# A nanobody against a cyanobacterial DUF3368 protein

A glutamate on one of the target's helices marked the binding site, with the nanobody's CDR3 loop gathered around it. The target was a DUF3368 domain-containing protein from Cyanophyceae. All structures and effects described here were predicted by models, and none was checked in the laboratory.

Target sequence: MIVVSDTSPITNLAAVNQLTLLHQLYGTIIIPQAVYEEMASLGYAVPGTIEIMTLSWIETRPVTQQNQVNQLLNKLDRGESEGIILALELGADILILDERKGRKVAQSLGLNITGILGLLLEAKQKELIMNIKPIVDQLILKAEFRISETLYRKVLTIAGE

Starting nanobody: EVQLQASGGGLVQAGGSLRLSCAASGRTDDINAYAWFRQAPGKEREFVTAIGRNGNFTSYTDSVKGRFTISRDNAKNTVYLEMNSLKPEDTAVYYCATAEMFSPGLLSNGAFYDYWGQGTQVTVSS

This is the structural model for those sequences.
């Protein structure tokens, strides 16, 4: 199974100390090389920066079709654009992406998209976590994670919480 | 809101084949997964198969692997189930369902699906 992630799911999960769920669910996670290089060159550490540099199960790959990345930059930031094109190049089974505009673009290109909420539900079903609500609440508080009231209730209902 | 119309069921002898269709209408742009479930008389509804927006991602319950094939036609907003080598234990009402979320580990969970069709009867005789 080939799994590509946008950077923000990694930084959000790192902020709430739940990054290992990605490994437990999916094994190896792939991110674009350009995103890795930009984060590594920053003069400060954000949640996830150390992890992308040190964890063996987070792999980095270059995007070769840069013209296609450039076409997306009118709508999306570089991280999202690189993630989408990398997922297409690798024939990824899943792209992990939470940002709404990025998700719409990826869906229009035929990609299978999941987000932090979907992976938390999967983790609970596999008994990797006991409850999703505390983690979702921490994401909202600590990690600028935005969720509509409707989606929040739907996800808790699916979880039985 | 999405409406689902399942069709193609019928009576067939063991070893036979059927092709089910499920046409989606309404807000079809938001469909990221289709699934087929089935319910035999006196039993709980069970997962049969699902397909993601990328037609290459499919999931099958073990009892139908190699015999059933799911596919989708996004231009027609329709999902299909090709059923071959049918057995009497495949007798059930077959339901199609759709979800706006996609998560590979949740495709077999009925609570994950937002909209359900009315079902179509498949009867396999000995």
């Amino acid at each position: 199974m080939i799994v590509v992630s946008d950077t923000s799911p990694i930084t959000n999960l790192a902020a709430v100390n739940q990054l290992t769920l990605l490994h437990q669910l999916y094994g190896t996670i792939i991110i674009p090389q350009a995103v890795y290089e930009e984060m590594a060159s920053l003069g400060y550490a954000v949640p996830g920066t150390i992890e992308i540099m040190t964890l063996s199960w987070i792999e980095t790959r270059p995007v070769t079709q840069q013209n296609q990345v450039n076409q997306l930059l009118n709508k999306l930031d570089r991280g999202e654009s690189e993630g989408i094109i990398l997922a297409l190049e690798l024939g990824a089974d899943i792209l992990i992406l939470d940002e709404r505009k990025g998700r719409k673009v990826a869906q229009s290109l035929g990609l299978n998209i999941t987000g932090i909420l979907g992976l938390l539900l999967e983790a609970k079903q596999k008994e990797l976590i006991m409850n999703i609500k505390p983690i979702v609440d921490q994401l909202i508080l600590k990690a600028e994670f935005r969720i509509s009231e409707t989606l929040y209730r739907k996800v808790l209902t699916i979880a039985g919480e | 809101e999405v409406q689902l119309q399942a069709s193609g069921g019928g009576l067939v002898q063991a070893g036979g084949s059927l092709r089910l269709s499920c046409a989606a209408s309404g807000r079809t742009d938001d469909i990221n997964a289709y699934a087929w479930f089935r319910q035999a008389p006196g039993k709980e509804r069970e997962f049969v198969t699902a397909i993601g927006r990328n037609g290459n991602f499919t999931s099958y319950t073990d009892s139908v692997k190699g015999r059933f094939t799911i596919s989708r036609d996004n231009a027609k907003n329709t999902v299909y189930l090709e059923m071959n080598s049918l057995k009497p234990e495949d007798t059930a009402v077959y339901y199609c369902a759709t979800a706006e979320m996609f998560s590979p580990g949740l495709l077999s969970n009925g609570a994950f699906y937002d909209y359900w069709g009315q079902g179509t009867q498949v009867t396999v005789s000995s």

Numbering ran sequentially along each chain, without an antibody scheme. Each step edited the baseline, the best design so far, and was compared with it.

## The CDR3 tip

Step 1 made the edit Phe102→Asp in the binder's CDR3. The phenylalanine had rested against target Asn112 and Ile113, with a backbone hydrogen bond to Thr114. The edit was computed to be unfavorable and was dropped. Aspartate formed a salt bridge with target Arg103 and a hydrogen bond with Gln107, but the Thr114 bond disappeared, as did CDR2's backbone bonds to Asn112. The new polar contacts probably could not repay those losses.

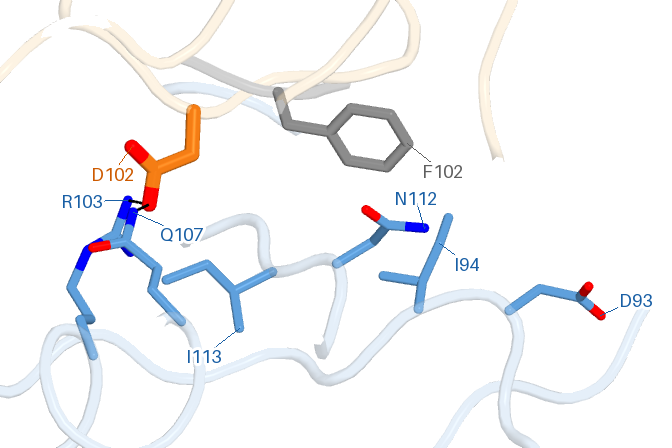
Binder Phe102→Asp, with the old side chain in gray, the new one in orange, and target residues including Arg103, Gln107 and Ile113 in blue. These views use one predicted model apiece and draw its polar contacts as dashes; the text goes by what most predictions agree on, which may be fewer bonds.

In step 2, Gly105→Ser added a side chain to a binder residue whose backbone hydrogen-bonded to target Glu122 and Gln125. Predicted binding was much weaker, and the baseline stood. The variant could not be placed reliably on the target, so its contacts offered no explanation.

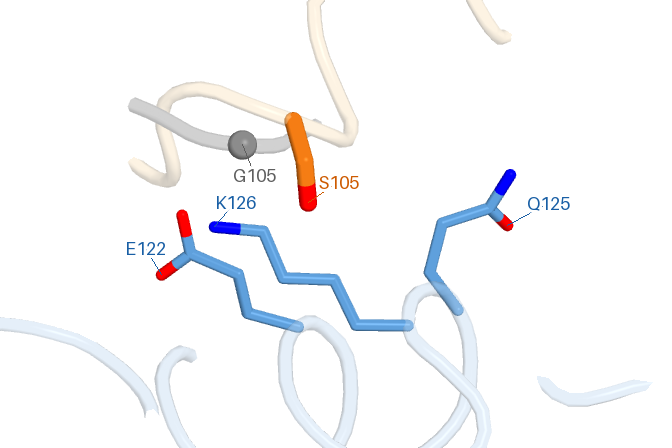
Binder Gly105→Ser beside target Glu122, Gln125 and Lys126.

The binder's Pro104, which lay against target Ile94, was changed in step 3 by Pro104→Tyr. This design ranked far lower and was set aside. No dependable bound arrangement emerged. Proline restricts the backbone, so its removal may have disturbed the shape of the loop tip.

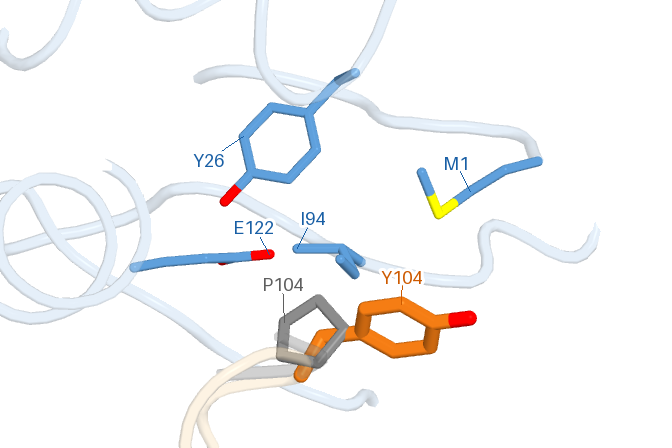
Binder Pro104→Tyr with target Met1, Tyr26, Ile94 and Glu122.

Step 4 combined Gly52→Thr in CDR2 with Pro104→Asp and Asp114→Met in CDR3. The glycine had grazed target Asn112, the proline had met Ile94, and the aspartate had formed a salt bridge with Lys154. Together the edits were predicted to be very harmful, and none was kept. The modelled complex was too uncertain to interpret, and no single edit could be blamed.

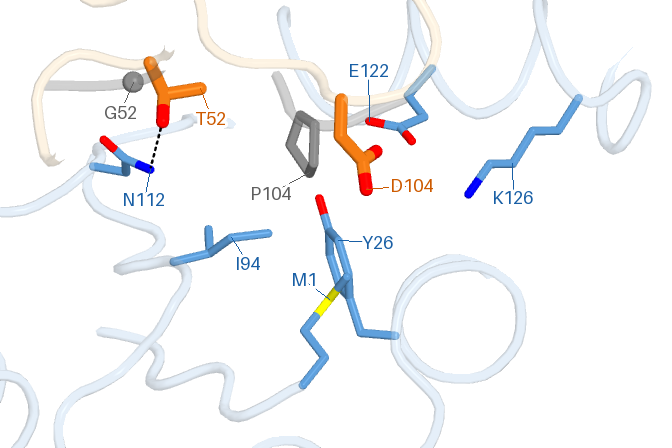
Binder Pro104→Asp and Gly52→Thr, with target residues including Ile94, Asn112 and Glu122.

Step 5, Ser103→Ala, removed a hydroxyl from the binder. The serine had sat against target Gly118, hydrogen-bonding to its backbone and to Glu122. The edit was predicted to improve binding and entered the baseline. Alanine packed against both target residues, and binder Pro104 also settled against Glu122, although binder Asn54 lost its backbone bond to target Asn112. A close fit to this helix apparently mattered more than the serine's hydrogen bonds.

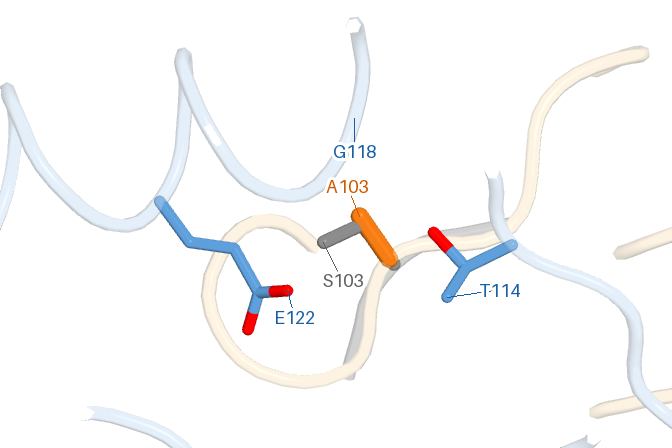
Binder Ser103→Ala near target Thr114, Gly118 and Glu122.

Phe102→Tyr, in step 6, put a hydroxyl on the binder ring that contacted target Asn112 and Ile113. It was computed to be strongly unfavorable, so phenylalanine stayed. Tyrosine retained that packing and the backbone bond to target Thr114, while binder Pro104 lost contact with Glu122. So small a change did not explain the result, though burying an unpaired hydroxyl could have been costly.

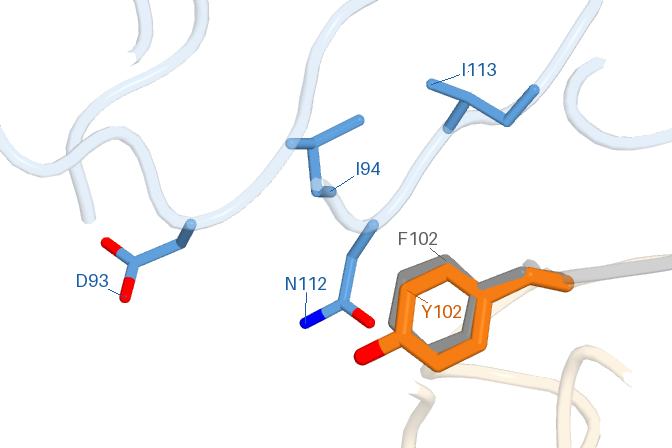
Binder Phe102→Tyr among target Asp93, Ile94, Asn112 and Ile113.

## The helices carrying target Gln107 and Glu122

Step 7 touched all three binder loops with Asp29→Ser, Arg53→Trp and Gly105→Ser. The aspartate had lacked a steady partner. The arginine had lain across target Gln107 and Gly110, with hydrogen bonds involving backbone atoms to Gln107 and Asn112, and the glycine's backbone had bonded to Glu122 and Gln125. Predicted binding was much stronger, and all three edits were carried forward.

Trp53 preserved the arginine's contacts, while Ser29 only brushed target Lys104 and Gln107. Ser105 bonded to target Glu122 through both backbone and side chain and leaned on Gln125. In CDR1, the backbones of Thr28 and Ile31 gained bonds to target Gln107 as Asn32 lost its own. A better seated CDR1 may have contributed, but the credit could not be divided among the edits. Gly105→Ser alone had ranked far lower in step 2, so its effect may have depended on the surrounding sequence.

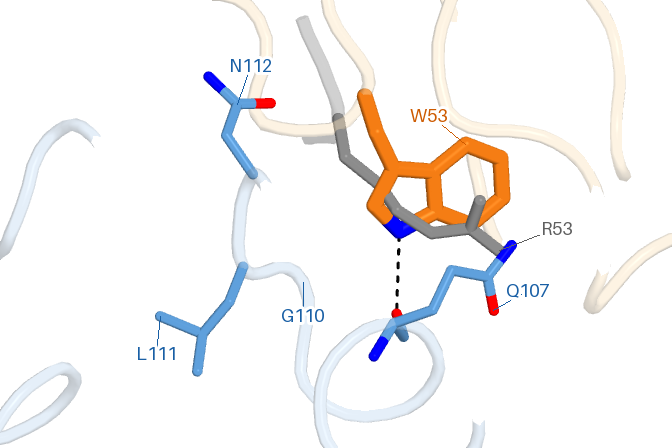
Binder Arg53→Trp with target Gln107, Gly110, Leu111 and Asn112.

Step 8 introduced Asn32→Trp in CDR1, where the asparagine now made only glancing contact with target Gln107 and Ile113. The variant ranked far below the baseline and was discarded. Tryptophan spread over target Arg103, Gln107, Asn112 and Ile113, so a shortage of contacts was not the evident problem. Its bulk may have been hard to accommodate between the loops.

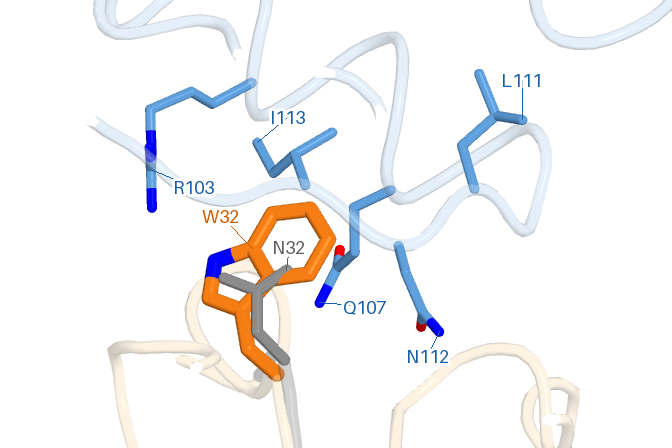
Binder Asn32→Trp, with target residues including Arg103, Gln107 and Ile113.

The binder's Leu106 had been packed against target Leu121 and Gln125 when step 9 applied Leu106→Thr. This was predicted to impair binding severely, and leucine was retained. Threonine no longer reached Leu121 and merely skimmed Glu122 and Gln125. The shorter, more polar side chain probably left a hydrophobic part of the helix uncovered.

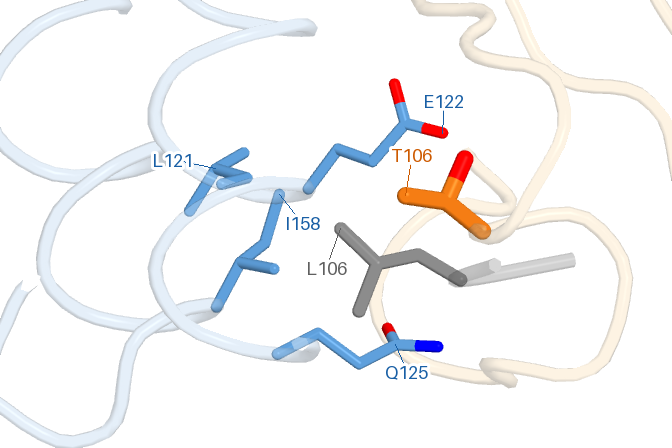
Binder Leu106→Thr beside target Leu121, Glu122, Gln125 and Ile158.

Step 10, Asn32→Glu, placed a negative charge at the CDR1 position that lightly touched target Gln107 and Ile113. The edit was predicted to be very harmful and was not adopted. Glutamate made a salt bridge with target Arg103, but binder Thr28 and Trp53 lost their hydrogen bonds to Gln107. Taken with the tryptophan result, this suggested that larger side chains fitted poorly here, even when they found partners.

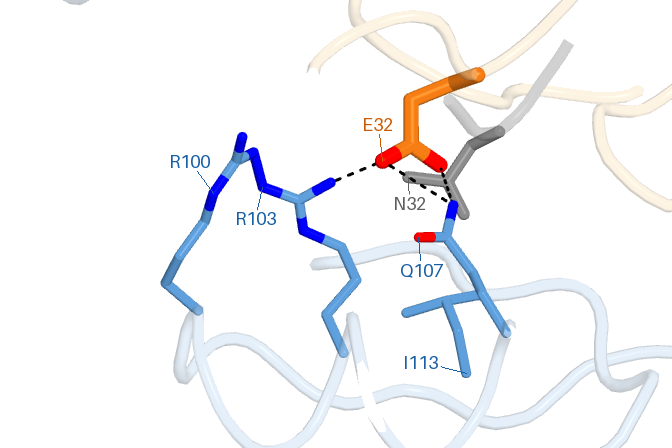
Binder Asn32→Glu with target Arg100, Arg103, Gln107 and Ile113.

## CDR2 and the target loop around Asn112

In step 11, Phe57→Leu replaced a binder ring that had touched target Asp93 in the starting design but had no consistent partner in the baseline. Predicted binding became far weaker, and the edit was dropped. No trustworthy placement was found for the variant. The ring might have supported the shape of CDR2, although the contacts could not establish that.

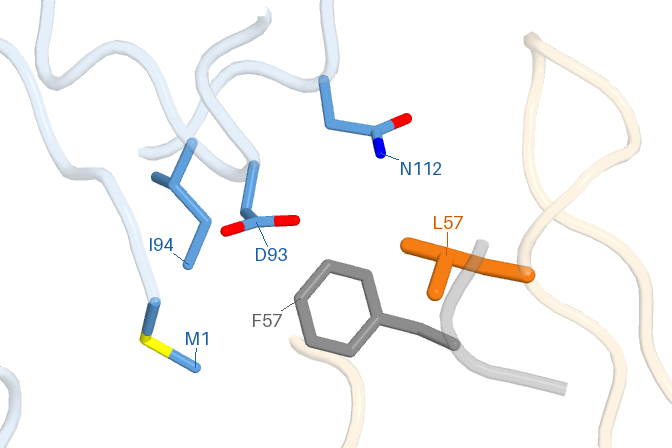
Binder Phe57→Leu near target Met1, Asp93, Ile94 and Asn112.

Gly52→Asp followed in step 12, at a binder position in faint contact with target Asn112. It was computed to be highly unfavorable, leaving the baseline unchanged. Aspartate engaged Asn112 no more closely, and binder Thr28 and Trp53 again lost their bonds to target Gln107, despite a new bond from binder Asn54 to the backbone of Gly110. Adding a charged side chain probably shifted the neighboring loops.

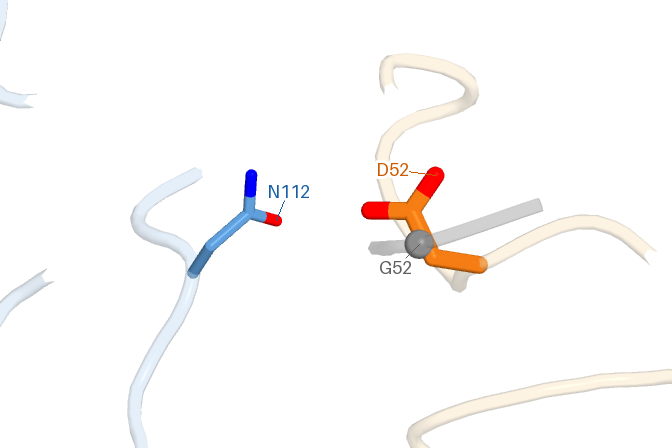
Binder Gly52→Asp beside target Asn112.

## CDR3 from target Lys154 to Glu122

Step 13 made the edit Phe112→Leu in the binder's CDR3, where the ring had only grazed target Lys154 and Ile158. The design ranked higher and became the baseline. Leu112 formed a backbone hydrogen bond with target Lys154, while binder Met101 gained packing against Leu117 and binder Phe102 regained it against Ile113. The smaller hydrophobic side chain may have let the whole loop sit closer.

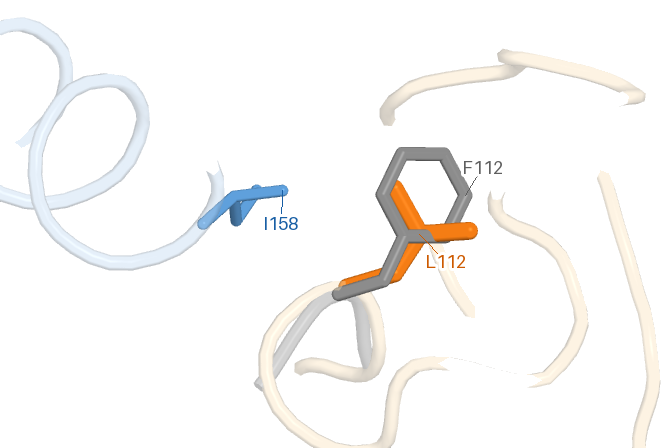
Binder Phe112→Leu next to target Ile158.

Step 14 brought together Leu106→Tyr, Asn109→Ser and Leu112→Tyr in the binder. Leu106 had covered target Leu121 and Gln125, Asn109 had bonded to the backbone of Ile158, and the backbone of Leu112 had bonded to Lys154. The combination was predicted to impair binding greatly and was rejected. Tyr106 kept the leucine's packing, reached target Ile158 and bonded to the backbone of Leu121. However, Ser109 and Tyr112 lost their predecessors' hydrogen bonds, and binder Trp53 lost contacts with target Gly110 and Asn112. The nanobody may have shifted across the site, though no individual edit could be held responsible.

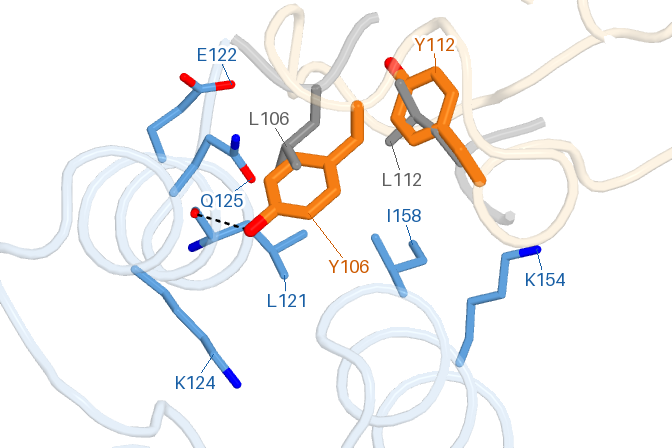
Binder Leu106→Tyr and Leu112→Tyr, with target residues including Leu121, Gln125, Lys154 and Ile158.

In step 15, Pro104→Lys put a positive charge on the binder residue that rested against target Glu122. Predicted binding was much weaker, so proline remained. Lysine made a backbone hydrogen bond to Glu122 but no salt bridge, and binder Phe102 came away from target Ile113. As with the tyrosine and aspartate variants at this position, the result was consistent with the loop needing proline's rigidity.

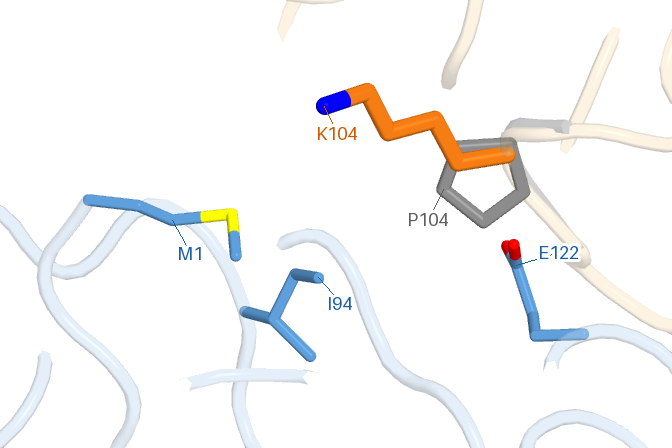
Binder Pro104→Lys with target Met1, Ile94 and Glu122.

## The interface as a whole

The best design overall was the one from step 13, carrying Asp29→Ser, Arg53→Trp, Ser103→Ala, Gly105→Ser and Phe112→Leu. It ranked far higher than the starting nanobody, and its interface was predicted with confidence.

Final nanobody: EVQLQASGGGLVQAGGSLRLSCAASGRTSDINAYAWFRQAPGKEREFVTAIGWNGNFTSYTDSVKGRFTISRDNAKNTVYLEMNSLKPEDTAVYYCATAEMFAPSLLSNGALYDYWGQGTQVTVSS

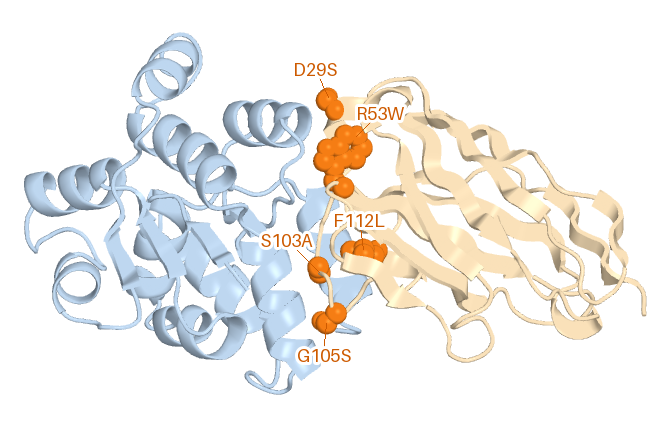
The final complex, with the target in pale blue, the binder in pale orange and the side chains that differ from the start as orange spheres.

The predictions favored a closely fitting, largely hydrophobic CDR3. Binder Met101 covered target Leu117, Gly118, Leu121 and Val155, and the plain aromatic ring of Phe102 lay on target Asn112 and Ile113. A small alanine at binder position 103 and a rigid proline at 104 met target Glu122, to which Ser105 hydrogen-bonded. Leucine suited binder position 106, against target Leu121, and position 112, where its backbone bonded to target Lys154 alongside the salt bridge from binder Asp114.

On the other side of the site, the favored design held target Gln107 through the CDR1 backbone and Trp53, and target Asn112 through Trp53 and Asn54. Binder Ser29, Trp53 and Ser105 were supported only as a group.

The predictions argued against replacing binder Pro104, adding polarity at 102, shortening Leu106 to threonine, enlarging Asn32 or Gly52, and trading the ring of Phe57 for leucine. Both designs that gained a salt bridge to target Arg103 lost hydrogen bonds elsewhere and ranked lower. Overall, they favored side chains that fitted snugly while preserving the backbone hydrogen bonds across the site.